# Fitting a helical minibinder to a patchwork of oily and charged residues

A surface that mixes hydrophobic and charged side chains poses an awkward problem: a binder must cover the greasy parts without stripping water from a charge and leaving it unpartnered. The site here, on the protein 9367_t:CDS:1 from Ambispora, is of this kind, with largely hydrophobic strand residues lying alongside arginines and carboxylates.

Target sequence: MADHSPSSSVAQDHWAATWIPASNGQLSPNAFNYYRQHIGRGDYEGGVHPGFIINQGLHIAFRGKEIILKNYQVLSAKICGSLTSVDQAQDQFKWKAFHGEVRPQFNIPLKAGHEKDGKELYIARIRHGNDGYIYGKAGRHLIEGAAYAFLGKEYRALDYEVLVFQDNE

Starting minibinder, 64 residues: QKISLEDVTDDDVDDDLVEEFKREVKEDPDSRYFIFYELIAKRFKGPTAEQLADLYEFLLARLQ

Predicted complex (target, then binder):
């Protein structure tokens, strides 16, 4: 089975962001905050999976289920030099809409995770009806769209947004 | 002190929880699901997925 491993990598680290270890629902000092929600990633079954942090841990979607991980990393502002606030760090990014699988084109997704076989995973947010935004994962290999955890189960959404680098204007 | 979810139909607990949910959702309508989880964490321990679904449905019905 062909994969989209490192030789076709399109996601990059960004100087404004870093991943800080945390546990048991705890956050880093400078966690990104979107609508009072926090984004994390965690090791599970050989991969690293983005999701949202609430209560006692990181919530990720995996093989039809919501998985709660007690150890994870928090997406955080890398406070340095001229970057003095979480808001300034978040301004280095934007949410870009996709349908189906991610087709980055000129967009650079923030590097956030990977499947067991190395296929890249990006941070997604999904409007789940009147429930609001839910944070999960997307990828170039996820033809059925983004995957996110909701009330114990994994859902897929064909329409979603991915966290990508902000345009230089 | 956290309360068992077997008491989800307790009117006293329901009234306080419903009032807080309505208030938080009114101030932040785009975070309804996150607000729900935060409220559950304060009040209940270790809910199952079925209990979460039942309680969320209960709260949504009372947003009217």
């Amino acid at each position: 089975m062909a994969d989209h491993s490192p030789s076709s990598s399109v996601a990059q680290d960004h100087w404004a962001a870093t991943w800080i270890p945390a546990s048991n629902g705890q956050l880093s000092p400078n966690a990104f905050n979107y609508y009072r929600q926090h984004i994390g990633r965690g090791d599970y079954e050989g991969g690293v999976h983005p999701g949202f942090i609430i209560n006692q841990g990181l919530h990720i979607a995996f093989r039809g289920k919501e998985i709660i991980l007690k150890n994870y990393q928090v997406l955080s502002a890398k406070i340095c030099g001229s970057l003095t606030s979480v808001d300034q760090a978040q301004d280095q990014f934007k949410w870009k809409a996709f349908h189906g699988e991610v087709r980055p084109q000129f967009n650079i997704p923030l590097k956030a995770g990977h499947e067991k076989d190395g296929k890249e995973l990006y941070i997604a947010r999904i409007r789940h009806g009147n429930d609001g935004y839910i944070y999960g994962k997307a990828g170039r290999h996820l033809i059925e769209g983004a995957a996110y955890a909701f009330l114990g189960k994994e859902y897929r959404a064909l329409d979603y947004e991915v966290l990508v680098f902000q345009d230089n204007e | 002190q956290k309360i068992s979810l077997e008491d989800v139909t307790d009117d006293d607990v329901d009234d306080d929880l419903v009032e807080e949910f309505k208030r938080e959702v009114k101030e932040d309508p785009d975070s309804r699901y996150f607000i729900f989880y935060e409220l559950i964490a304060k009040r209940f321990k270790g809910p199952t997925a079925e209990q979460l679904a039942d309680l969320y449905e209960f709260l949504l019905a009372r947003l009217q």

The binder meets the site mainly through its second helix, helped by the preceding loop and the other helices. Each trial modifies the reference, the best design so far, and is compared with it. All structures are computational predictions, and all outcomes are calculated from their interfaces rather than measured.

## 1. L52Q

L52Q ranks about level with the reference and is not kept. Binder Leu52, in helix 3, only grazes target Leu151, and glutamine does the same. So peripheral a contact seems to tolerate a polar side chain.

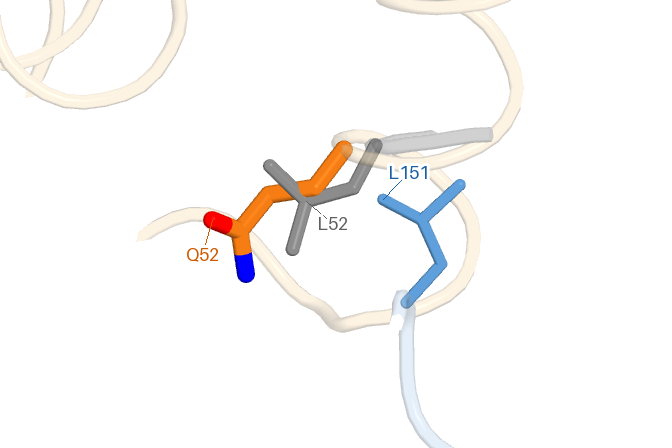
L52Q near target Leu151, with the old side chain gray, the new one orange and target residues blue. Dashes in these pictures mark polar contacts in a single prediction; the discussion ignores those that don't recur across predictions.

## 2. D30G

With D30G the ranking is essentially unchanged, and the reference stays. Asp30, in the binder loop before helix 2, lies against target Arg127 and forms a salt bridge with it. Glycine gives that up but makes a main-chain hydrogen bond with target Gly132, while binder Arg32 loses its bond to the backbone of target Asn130. Either the changes offset each other or the salt bridge contributes little.

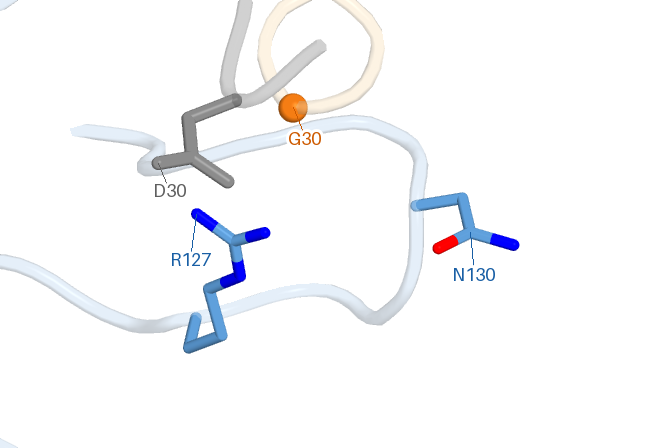
D30G with target Arg127 and Asn130.

## 3. D30F/Y33F

D30F/Y33F ranks much like the reference and is set aside. Binder Phe30 rests against target Arg127 without the charge pairing. In helix 2, binder Phe33 loses the tyrosine's hydrogen bond to the backbone of target Leu151, but stays among target Asp131, Ile134, Phe150 and Leu151 and also reaches target Phe52. The ring may matter more than its hydroxyl, though the paired substitutions could mask each other.

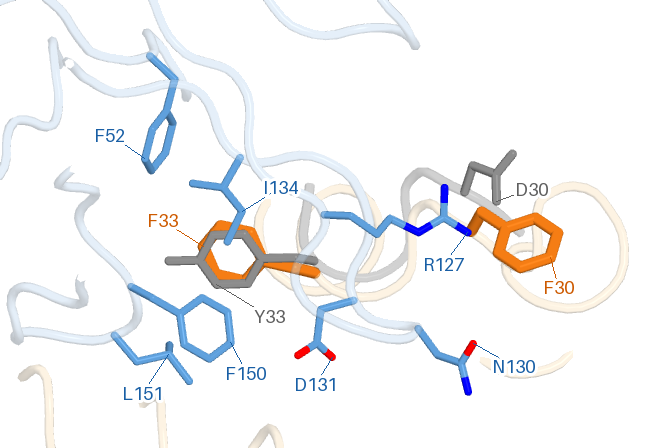
D30F/Y33F with target Phe52, Arg127, Asp131, Ile134, Phe150 and Leu151.

## 4. K2F/D28R

K2F/D28R makes no appreciable difference and is not retained. Binder loop position 2 goes from no persistent contact to brushing target Gln56. Binder Arg28, also in a loop, lies against target Arg36, which the aspartate hardly reached, but this brings like charges together. Elsewhere, the backbone of binder Tyr37 bonds to target Asn55, and binder Ala49 settles against target Gly152. Repulsion may cancel the added contact.

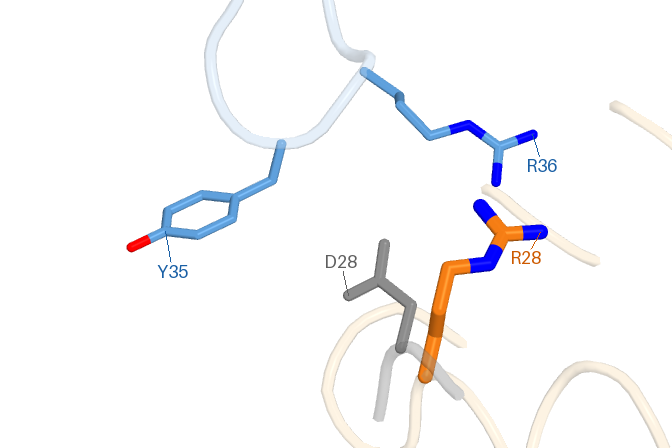
D28R with target Tyr35 and Arg36.

## 5. F36E

F36E ranks far lower and is discarded. Binder Phe36, in helix 2, makes only glancing contact with target Leu151, so its contacts do not explain the drop, and the variant cannot be placed reliably. Perhaps the ring supports the binder's own hydrophobic core, where a carboxylate would be costly.

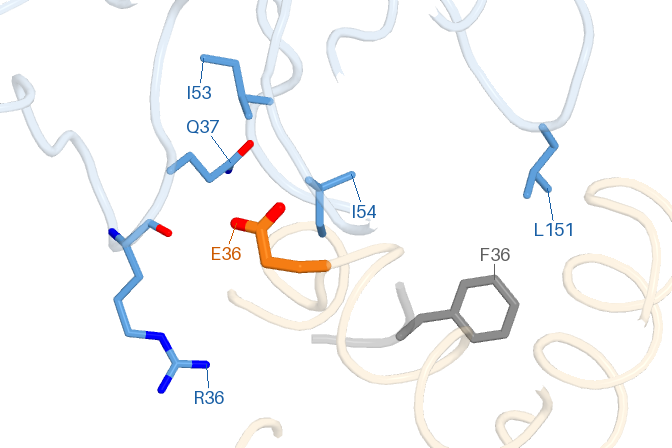
F36E, laid onto the earlier design's pose, with target Arg36, Gln37, Ile53, Ile54 and Leu151.

## 6. F36I

F36I is expected to be a weaker binder, so Phe36 stays. The position of this variant on the target is uncertain too. Isoleucine restores hydrophobicity and costs less than glutamate, but it is smaller than phenylalanine and β-branched. Size and shape therefore appear to count as well.

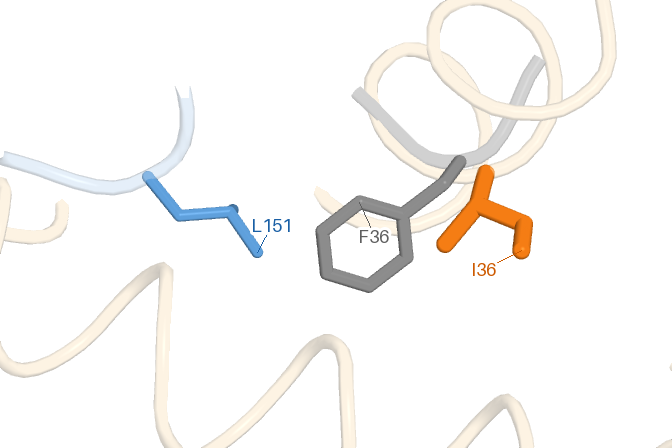
F36I beside target Leu151.

## 7. R32K/F34Q

R32K/F34Q ranks lower and is dropped. In helix 2 of the reference, Arg32 pairs with target Asp131 and bonds to the backbone of target Asn130, while binder Phe34 covers target Arg36, Gln37 and Ile54. Lysine keeps the charge with fewer hydrogen-bonding options, and glutamine makes a hydrophobic position polar. Either could be responsible, and the variant's pose is too doubtful to read.

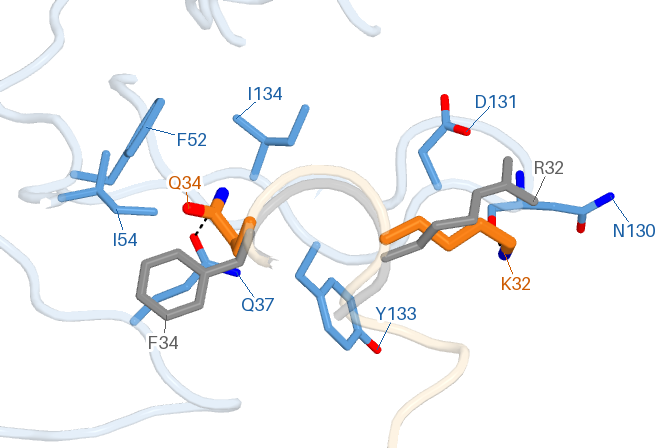
R32K/F34Q with target Gln37, Phe52, Ile54, Asn130, Asp131 and Ile134.

## 8. P29A/R32N

The P29A/R32N variant ranks much lower, lacks a dependable pose and is rejected. Binder Pro29 only skims target Asn130, but may stiffen its loop. Asparagine at binder position 32 is short and neutral, so it cannot reproduce the salt bridge to target Asp131. Both trials that replace Arg32 fare poorly, although neither isolates it.

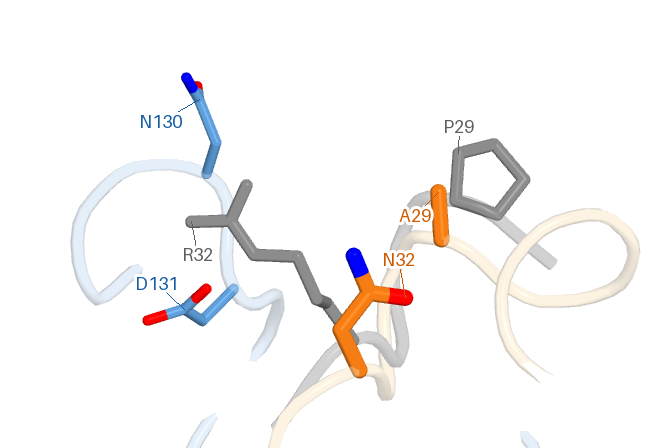
P29A/R32N with target Asn130 and Asp131.

## 9. F34Y/Y56M

F34Y/Y56M is predicted to be a much weaker binder and goes no further. Binder Tyr56, in helix 3, hydrogen-bonds to target Asp131 and leans on target Phe150 and Leu151. Methionine cannot supply that bond, and the new hydroxyl at binder position 34 might fit poorly near target Ile54. With no trustworthy pose, both remain conjectures.

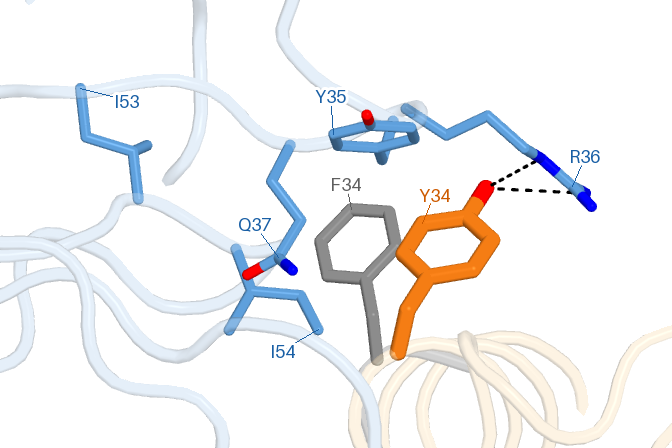
F34Y with target Tyr35, Arg36, Gln37, Ile53 and Ile54.

## 10. L52F/Y56N

L52F/Y56N ranks lower, leaving the reference in place. The model does not settle on a binding geometry. Asparagine at binder position 56 can donate a hydrogen bond, but is probably too short to reach target Asp131 or cover target Phe150. The added bulk at binder position 52, near target Leu151, could also contribute.

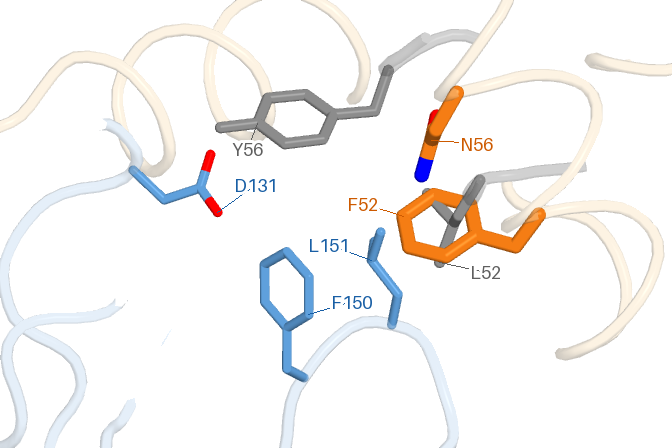
L52F/Y56N, laid onto the earlier design's pose, with target Asp131, Phe150 and Leu151.

## 11. Y56F

Y56F also ranks lower and is not adopted. This substitution removes only the binder hydroxyl that bonds to target Asp131. Although the variant's placement is uncertain, the comparison suggests that a ring alone is insufficient and that the carboxylate needs a polar partner here.

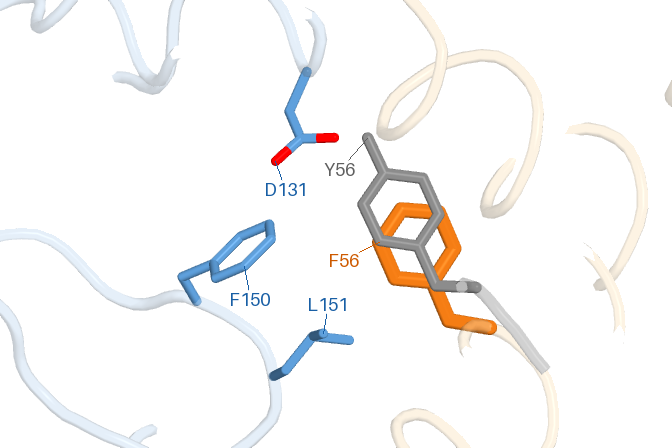
Y56F with target Asp131, Phe150 and Leu151.

## 12. F34M/Y56R

F34M/Y56R ranks higher and becomes the reference. Binder Met34 keeps contact with target Gln37 and Ile54 and trades target Arg36 for target Phe52 and Ile134; a flexible side chain may follow this hydrophobic surface better than a ring. Binder Arg56 replaces the hydrogen bond to target Asp131 with a salt bridge, staying against target Phe150 while leaving Leu151. Binder Asp30 also gains contact with target Tyr35 and Tyr133, including a main-chain hydrogen bond to the latter. Neither substitution is tested alone, so the gain belongs to the pair.

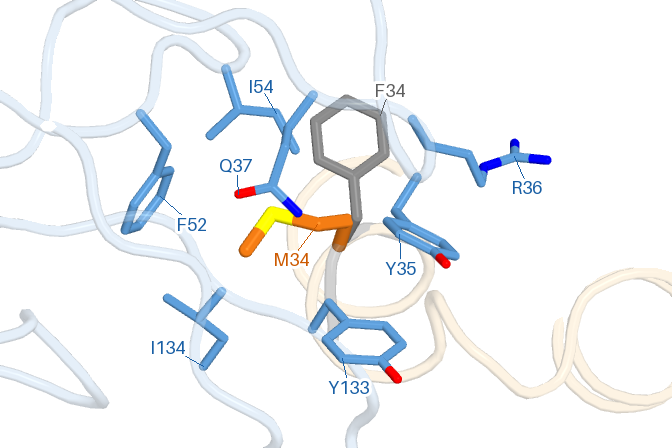
F34M with target Gln37, Phe52, Ile54, Tyr133 and Ile134.

## 13. Y33K

Y33K ranks far below the new reference and is abandoned. Binder Tyr33 sits among target Ile134, Phe150 and Leu151, with its main chain bonded to target Asp131. The variant has no reliable pose, but lysine would remove the ring and bring a charge into hydrophobic surroundings. Since phenylalanine is tolerated in trial 3, the lost hydroxyl is a less likely explanation.

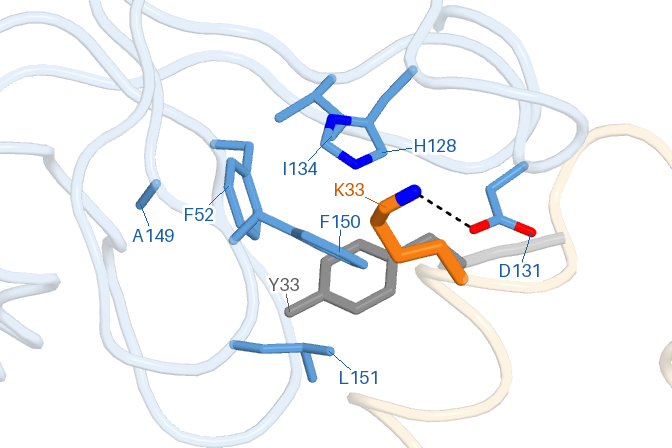
Y33K with target Phe52, Asp131, Ile134, Phe150 and Leu151.

## 14. Y37R

Y37R is expected to be a far stronger binder and is carried forward. In the outgoing reference, Tyr37 of helix 2 contacts target Ile54 and His59, and its backbone bonds to target Asn55. Arginine keeps Ile54, gives up the others and forms a salt bridge with target Glu66. Its aliphatic stem and charged tip plausibly suit a spot where a hydrophobic residue adjoins a carboxylate. Elsewhere, binder Ser31 meets target Tyr35, and binder Arg56 reaches target Leu151.

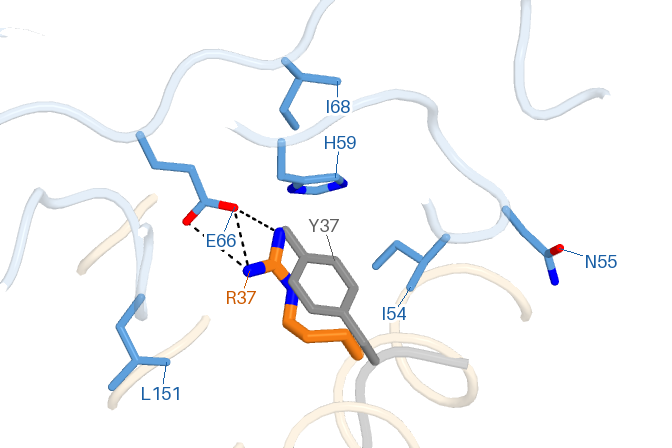
Y37R with target Ile54, Asn55, His59 and Glu66.

## 15. D30G/L63A

D30G/L63A ranks about the same, so the reference stands. Binder Gly30 loses the salt bridge to target Arg127 and the packing against target Tyr35 and Tyr133, but preserves the main-chain bond to Tyr133. Binder position 63, near the C-terminus, has no lasting target contact either way, and binder Ala49 moves against target Gly152. Again the Asp30 side chain looks dispensable.

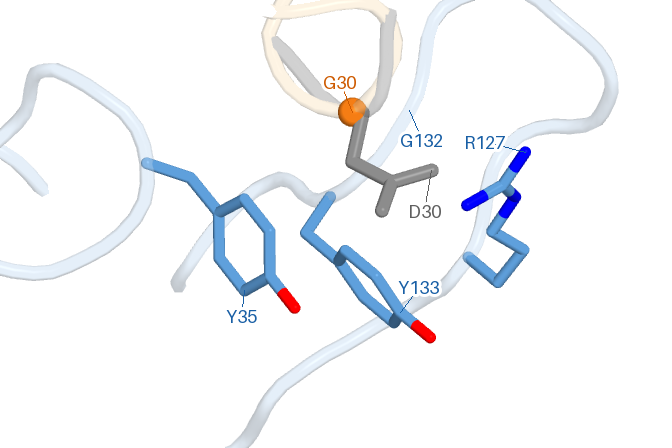
D30G with target Tyr35, Arg127, Gly132 and Tyr133.

## 16. A49G

A49G ranks higher and is kept. In binder helix 3, both alanine and glycine only brush target Leu151 and Gly152, so the contacts do not account for the gain. Removing the methyl group might ease the approach to this target loop, but that is speculation.

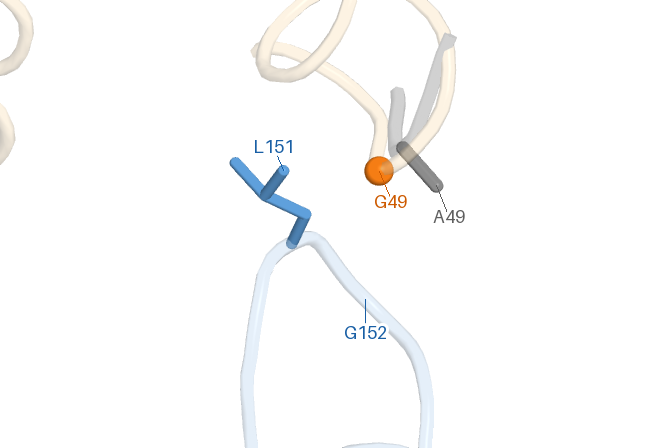
A49G with target Leu151 and Gly152.

## The resulting design

The best design overall carries F34M/Y37R/A49G/Y56R. It ranks far higher than the start, and its interface is predicted with confidence.

Final sequence: QKISLEDVTDDDVDDDLVEEFKREVKEDPDSRYMIFRELIAKRFKGPTGEQLADLREFLLARLQ

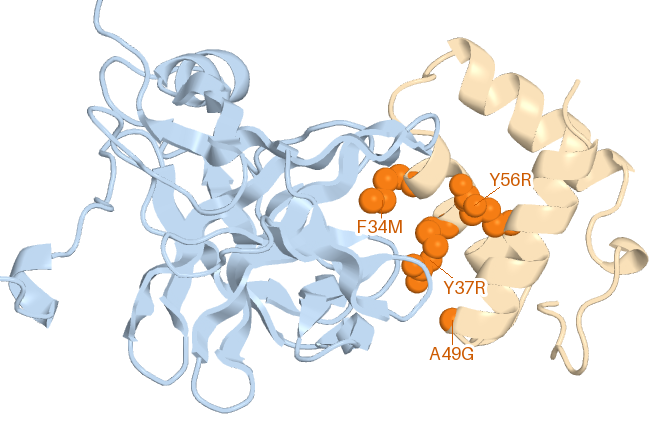
The final complex, with the target pale blue, the binder pale orange and side chains that differ from the start as orange spheres.

## What this target asks of a binder

The predictions favor a hydrophobic center flanked by long, positively charged side chains. At the center, binder position 33 suits an aromatic ring against target Ile134, Phe150 and Leu151, and position 34 suits methionine reaching target Phe52, Ile54 and Ile134, at least alongside Arg56. On the flanks, binder Arg37 pairs with target Glu66, the substitution with the clearest individual benefit, while binder Arg32 and Arg56 converge on target Asp131. Binder Glu24 and Glu38 pair with target Arg36, though neither is tested.

The models also prefer phenylalanine at binder position 36 and glycine at 49, despite their scant target contact, and allow some latitude at 30 and 52. They argue against lysine at binder position 33, glutamate or isoleucine at 36, and any side chain at 56 that cannot offer target Asp131 a hydrogen bond. Less certainly, because the substitutions come in pairs, they discourage shortening Arg32 or putting a polar group at binder position 34.